# Fitting a minibinder to a ketosteroid isomerase homolog

The binder covers a surface of helices, loops and strand edges on a ketosteroid isomerase homolog from Pseudomonadota. Much of this surface is nonpolar, with charged residues around its rim.

Target sequence: MSDTDDVTAASERFYAALSRMAQGSADSMSEAWEHTAGVTALHPVGGREEGWDAVAGSFAAVAGMCSEGRIEMLGREVRTEGDLAYETGTESGRLTMAGRELRVDHRVTNIYHRSAEGWRMVHHHTDISPALLQIVEEARRPAGG

Starting binder, 63 residues in three helices: NKKISDFVIRFLTIFILAFSKKHSPKDIKKRVKKLKELIKTYKGTPAEVASKAGRRANEFVLQ

Folding the sequences together gives this model.
């Protein structure tokens, strides 16, 4: 079993957790992420969360707004360097927030760290979502504009 | 403390603003203010508080 195969398995655990988040529960993120002060997430809506409590809270808040969906990694490329690995590709899928179906289609970089407990995510960084930017932009317009 | 991060509060605020387009600006401001006050009353772990906040924001948008 190569390091690349092990990191791919960790990635599959994260994307299963992300699909469960789109279905209303972020509980599976706990098994996908390292639980340390240094983990970071940069979300499609912008911003940066640091530390496991903040990262877990951000996924939990999103899950509370979601009712159905599925998100997968396409075009996965993995490289390992000792106990660190990075993964690039495209997060692709759909989810429903507040009764509205949204397309997920953004580039992603993920970083994993190997400890005695195996490989776990320590960093998740996506593009800013164009669809969410348009929704926010339209909501900020004055009446009559 | 078990309160959620400022980022989550800002994210949920943007969510209400973005998805509540059918409501007046005054109604949207009122919902955002109410959400922030409700979050102060929630108890539990950071993830549990954030989950409750997200579901409440969703309900405000659907009303």
């Amino acid at each position: 079993m190569s390091d690349t195969d092990d990191v791919t398995a960790a990635s599959e655990r994260f994307y299963a957790a992300l699909s469960r988040m789109a279905q209303g529960s972020a509980d599976s993120m706990s098994e996908a992420w390292e639980h340390t002060a240094g983990v970071t997430a940069l979300h499609p809506v912008g911003g940066r969360e640091e530390g496991w409590d903040a990262v877990a809270g951000s996924f939990a808040a999103v899950a509370g707004m979601c009712s159905e969906g599925r998100i997968e990694m396409l075009g996965r490329e993995v490289r390992t360097e000792g106990d660190l690995a990075y993964e690039t590709g495209t997060e692709s899928g759909r989810l429903t927030m507040a009764g509205r179906e949204l397309r997920v289609d953004h580039r992603v970089t993920n970083i994993y760290h190997r400890s005695a407990e195996g490989w776990r995510m320590v960093h998740h960084h996506t593009d800013i979502s164009p669809a969410l930017l348009q929704i926010v932009e339209e909501a900020r317009r004055p009446a009559g504009g | 403390n078990k309160k959620i991060s400022d980022f989550v509060i800002r994210f949920l605020t943007i969510f209400i603003l973005a998805f509540s387009k059918k409501h007046s600006p005054k109604d949207i401001k009122k919902r955002v203010k109410k959400l922030k006050e409700l979050i102060k009353t929630y108890k539990g772990t950071p993830a549990e508080v954030a989950s409750k906040a997200g579901r409440r924001a969703n309900e405000f948008v659907l009303q």

All structures and changes in binding described here are computer predictions, not measurements. Each variant is compared with the reference, the best design up to that point, and stays behind unless it becomes the new reference.

## Across the three helices

What does R56M, in the binder's third helix, do?

Result: The variant ranks far higher and becomes the reference. Neither arginine nor methionine keeps steady contact with the target, so the effect is probably indirect. Binder L12 gains target A61 and binder I14 gains I135 and A139, while other contacts go, including binder N58's hydrogen bond to the A98 backbone.

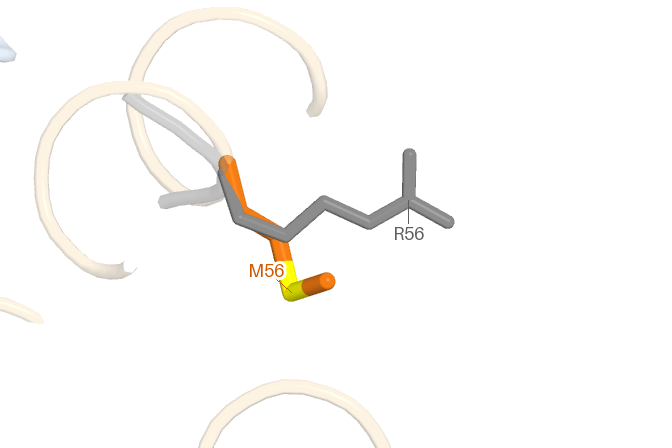
R56M, with no target residue near enough to draw; close-ups show old side chains in gray, new ones in orange and target residues in blue. Throughout, dashed lines are the polar contacts of just the one model drawn; the description keeps to bonds found in a majority of the models.

How does I14H, in the first helix, fare?

Result: It ranks lower. Isoleucine rests against target I135, V136 and A139, whereas histidine only grazes V136 and A139. A polar ring seems a poor match for this greasy patch.

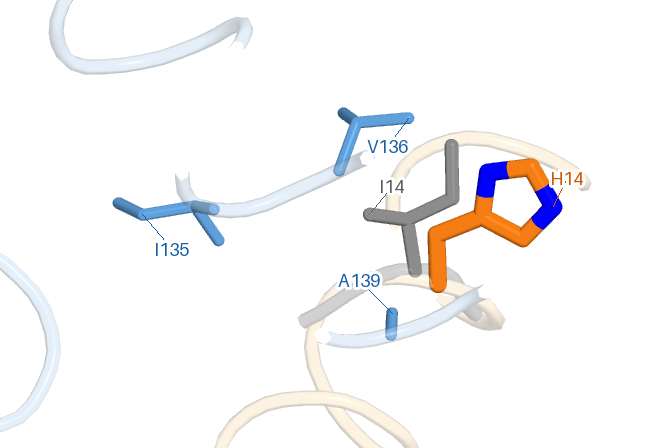
I14H with target I135, V136 and A139.

What about I28W, in the second helix?

Result: This swap ranks far lower. Isoleucine just brushes target A143, and tryptophan makes no lasting contact. Binder I14 also loses I135 and A139, and F11 loses V62, so the bulky ring may disturb how the helices sit together.

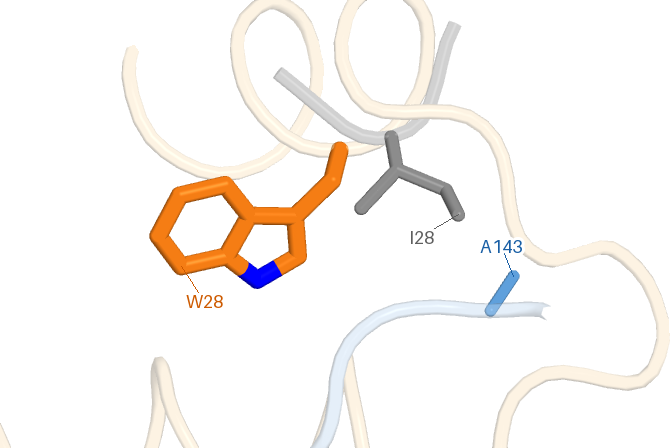
I28W with target A143.

## The third helix and its neighbors

What happens with N58K/V61I, both in the third helix?

Result: The pair ranks higher and is carried forward. Before, binder N58 touches target M65 and binder V61 touches A98; now each position reaches both. Extra side-chain carbon plausibly covers this nonpolar spot better, though neither swap is tested alone.

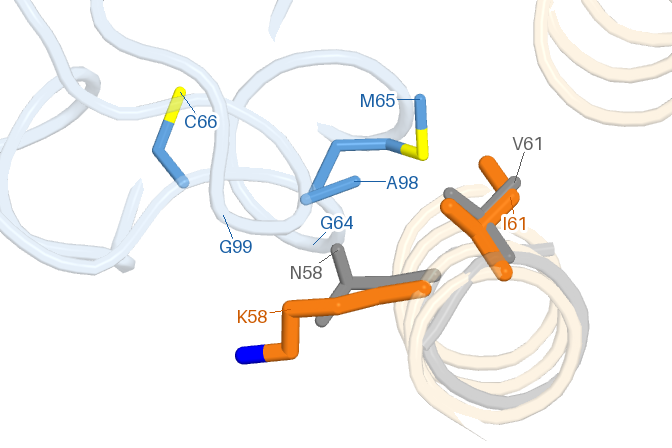
N58K/V61I with target G64, M65, C66, A98 and G99.

How does L17I/G54L, spanning the first and third helices, compare?

Result: It ranks far lower, with no reliable model of the complex. In the reference, binder L17 lies on target A139, and G54 skims A61, G64 and M65. Leucine may be too large for that gap, but L17I could also contribute.

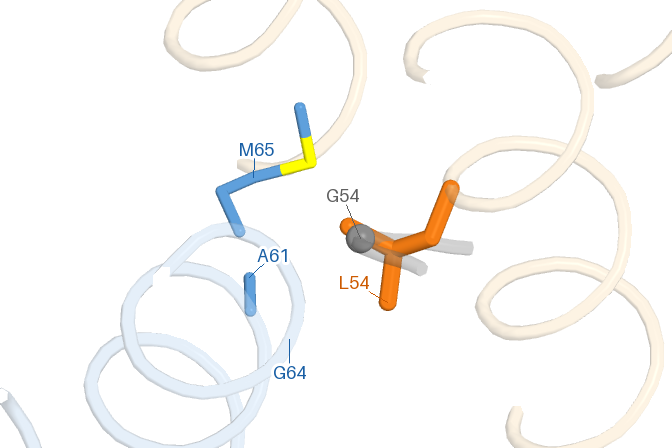
G54L with target A61, G64 and M65.

What comes of A18Q/F19A/K21R/A47K?

Result: The variant ranks far lower, and its placement is uncertain. The reference has binder A18 against target E138 and A139, F19 against R100 and I135, and A47 against A56, while K21 hydrogen-bonds to the E138 and R141 backbones. Crowding at either alanine or loss of the ring could matter, but the swaps cannot be separated.

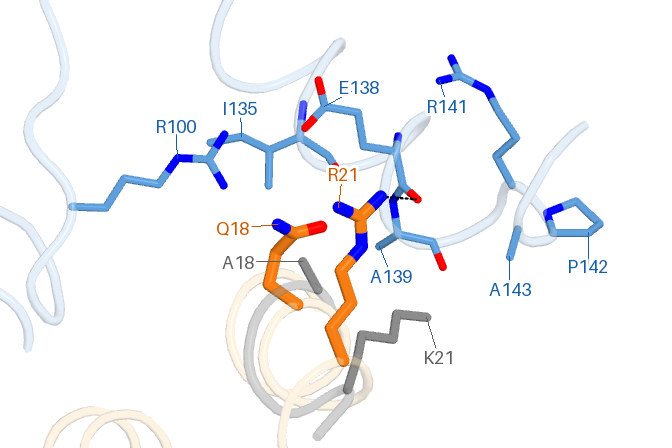
K21R and A18Q with target residues including I135, E138, A139 and R141.

What does R55K do in the third helix?

Result: The rank is essentially unchanged. Both long, positive side chains lie against target G64, so arginine's particular head group appears unnecessary.

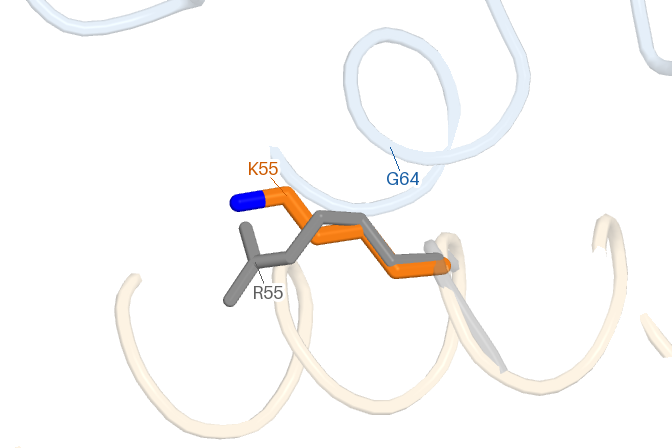
R55K with target G64.

And G54A, one position earlier?

Result: It ranks about level with the reference. The added methyl firms up glycine's light contact with target A61, G64 and M65, and binder K21 gains a salt bridge to E138. However, binder R55 loses G64 and I61 loses M65, so gains and losses may cancel.

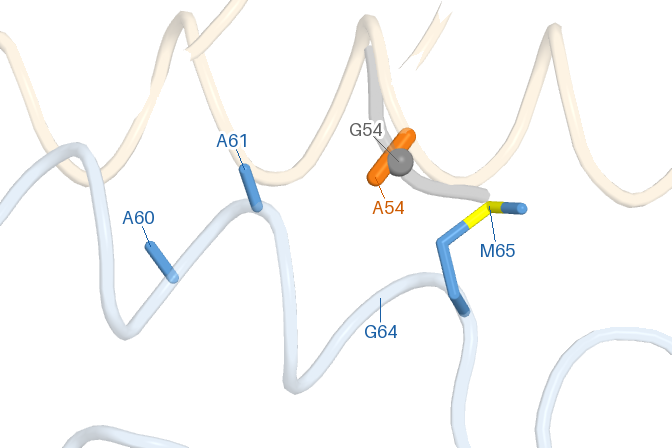
G54A with target A60, A61, G64 and M65.

How does S5R/G54Y/R55Q/K58S fare?

Result: It ranks far lower, and no convincing complex emerges. In the reference, binder S5 hydrogen-bonds to target E49, R55 meets G64, and K58 covers M65 and A98. Tyrosine may crowd the helix beside G54, and serine offers less reach than lysine, but no single cause is isolated.

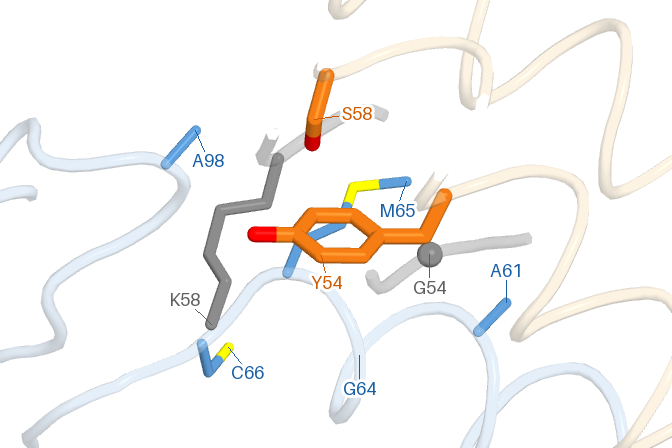
G54Y and K58S with target A61, G64, M65, C66 and A98.

What is the effect of S5Q/I61R?

Result: The pair ranks far lower and cannot be placed with confidence. Glutamine may not reproduce serine's hydrogen bond to target E49, and arginine brings charge where isoleucine meets nonpolar M65 and A98. Either could be responsible.

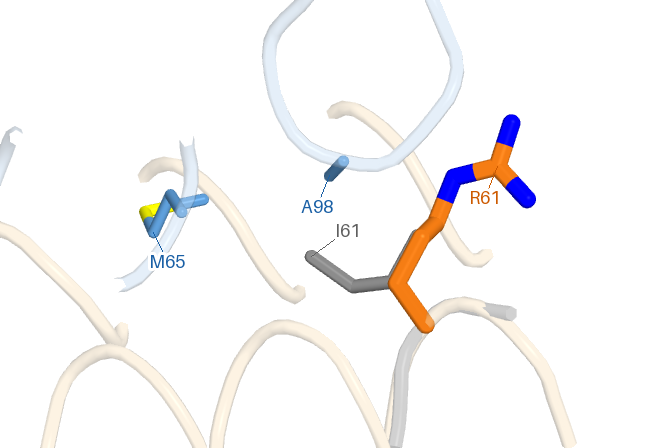
I61R with target M65 and A98.

## The ends of the first helix and the opposite rim

What does F19L, late in the first helix, do?

Result: The rank hardly moves. Leucine keeps phenylalanine's contact with target R100 but gives up I135, which binder A18 picks up. An aromatic ring seems dispensable here.

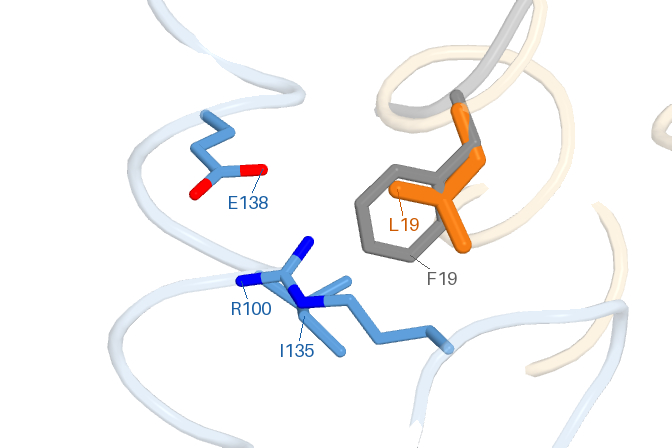
F19L with target R100, I135 and E138.

How does F7L/G54Y compare?

Result: It ranks far lower, without a dependable binding arrangement. Binder F7 spreads over target H43, V45, E49 and S58 in the reference, and leucine offers less surface. Still, every variant so far with a large residue at binder position 54 falls sharply, so F7L may not be the cause.

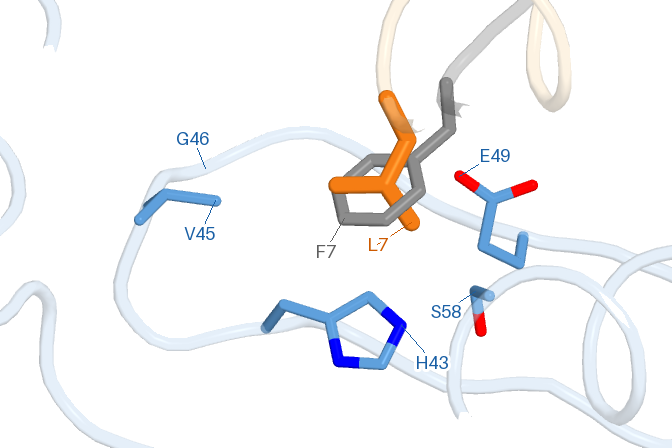
F7L with target H43, V45, G46, E49 and S58.

What about P46V, early in the third helix?

Result: It ranks much the same. Valine sits against target D53 as proline does, suggesting that proline's rigid ring is not required.

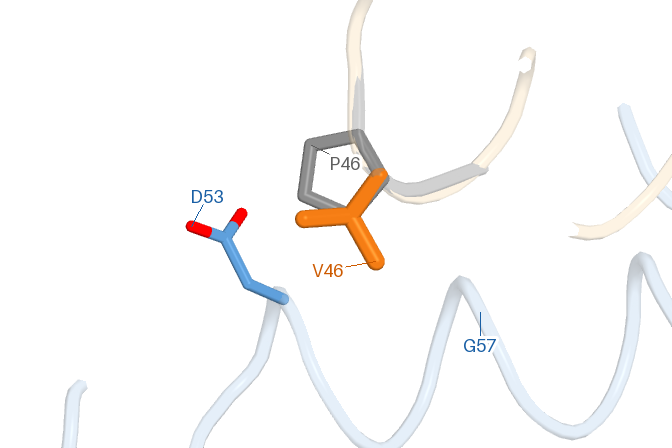
P46V with target D53 and G57.

## Along the central target helix and its flanks

What happens with F19L/K26E/A50G/R55K?

Result: The combination ranks higher and becomes the reference. Binder L19 keeps target R100, K55 keeps G64, and position 26 has no steady contact with either charge. Where binder A50 presses on G57 and A61, glycine only skims the helix. Binder I4 gains G57, and F7 trades H43, E49 and S58 for G46 and G47.

Removing the methyl may let the binder settle differently. F19L and R55K each make little difference alone, which points toward A50G, K26E or a combined effect.

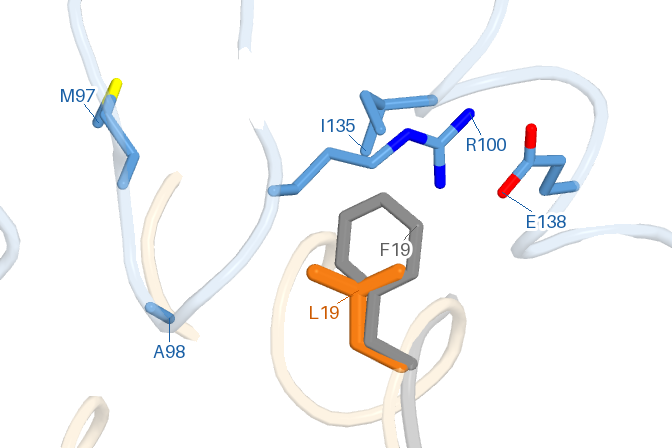
F19L with target M97, A98, R100, I135 and E138.

What does S51A, in the third helix, do?

Result: Its rank stays about level. Serine and alanine both make only glancing contact with target A60, A61 and G64, so the hydroxyl seems to add little.

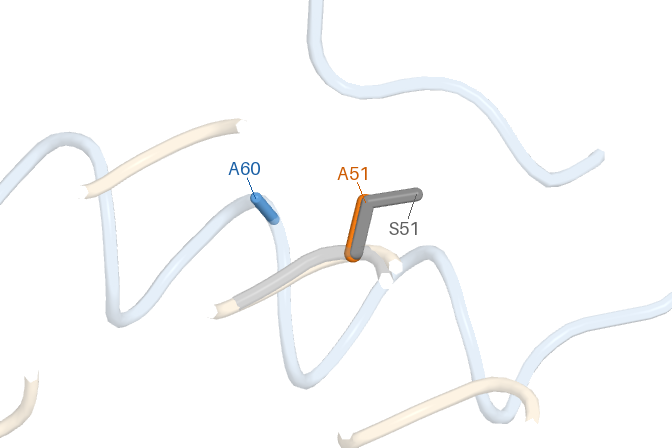
S51A with target A60.

How does F7Y/L19M, at both ends of the first helix, fare?

Result: It ranks alongside the reference. Tyrosine keeps target G47 but exchanges V45 and G46 for R48, while methionine keeps R100 and adds A98. These similar side chains appear tolerated, at least together.

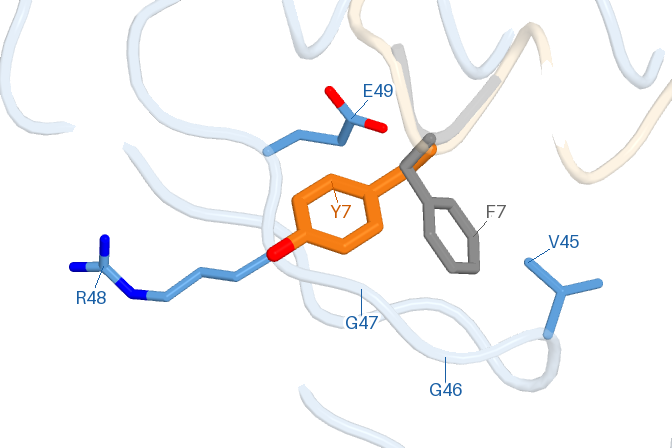
F7Y with target V45, G46, G47, R48 and E49.

What does G54A do in the current reference?

Result: This time it ranks far lower. Alanine again sits more firmly than glycine against target A61, G64 and M65, and binder K58 gains a hydrogen bond to the G64 backbone. But binder K55 loses G64, and K21 loses both A143 and its hydrogen bond to R141. The swaps adopted since the earlier test may leave less room for a methyl, so tolerance in one background need not transfer to another.

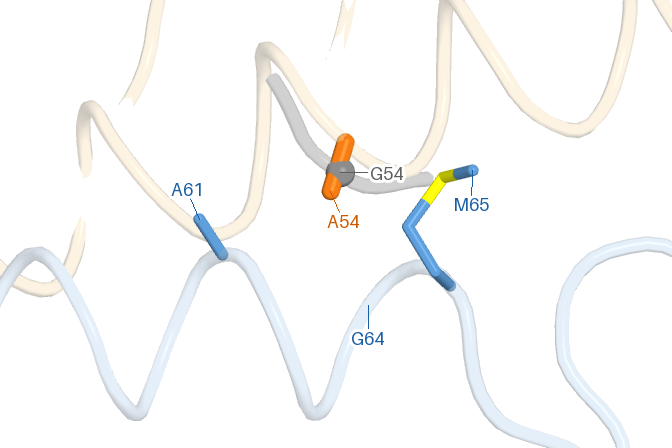
G54A with target A61, G64 and M65.

What comes of K29E/S51A?

Result: The rank shows no real change. Binder position 29, in the second helix, has no steady target contact as lysine or glutamate, and alanine at 51 grazes A60, A61 and G64 as serine does.

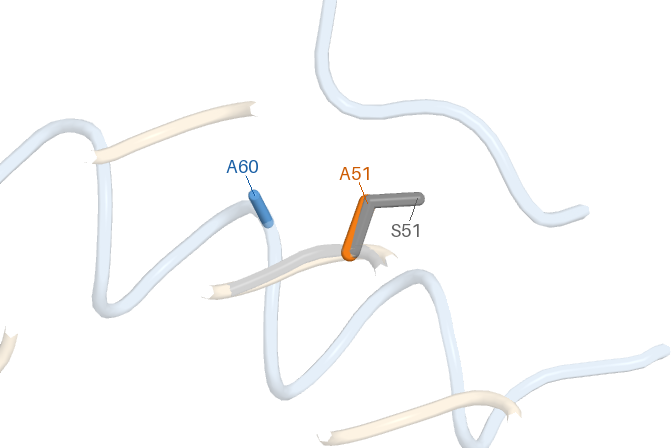
S51A with target A60.

## What the target wants

The best design carries F19L/K26E/A50G/R55K/R56M/N58K/V61I. It ranks far higher than the start, and its interface is predicted with confidence.

Final binder: NKKISDFVIRFLTIFILALSKKHSPEDIKKRVKKLKELIKTYKGTPAEVGSKAGKMAKEFILQ

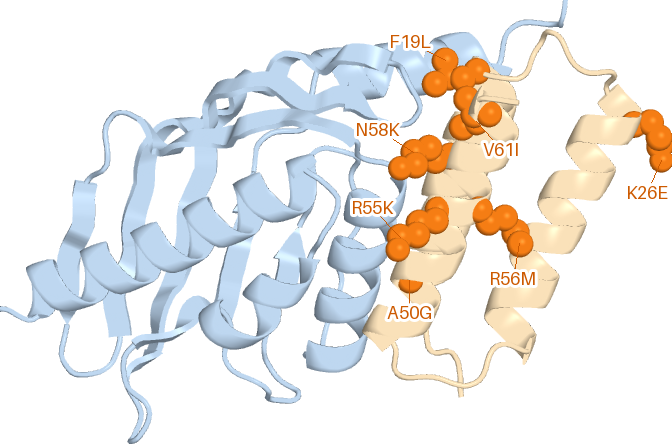
The final complex, with the target pale blue, the binder pale orange and side chains that differ from the start as orange spheres.

The predictions favor a nonpolar first helix. Binder F11, L12 and F15, never swapped here, together cover target V45, V62, M65, M97 and L132, while I14, L17 and A18 meet the stretch from I135 to A139. Position 14 prefers isoleucine to histidine. An aromatic ring suits position 7, and phenylalanine, leucine or methionine serves at 19. At the edges, binder S5 and K21 supply modelled hydrogen bonds to target E49 and the R141 backbone.

On the binder's third helix, the predictions favor small residues facing the target helix from G57 to M65, with glycine safest at 54 and present at 50 in the best design. Lysine at 58 and isoleucine at 61 are favored as a pair near M65 and A98. Away from direct contact, methionine at 56 ranks well above arginine.

Avoid a polar ring at binder position 14, tryptophan at 28 and bulk at 54, where even alanine can be costly. Treat changes at 5 and charge at 61 with caution, since they appear only in combinations that rank far lower.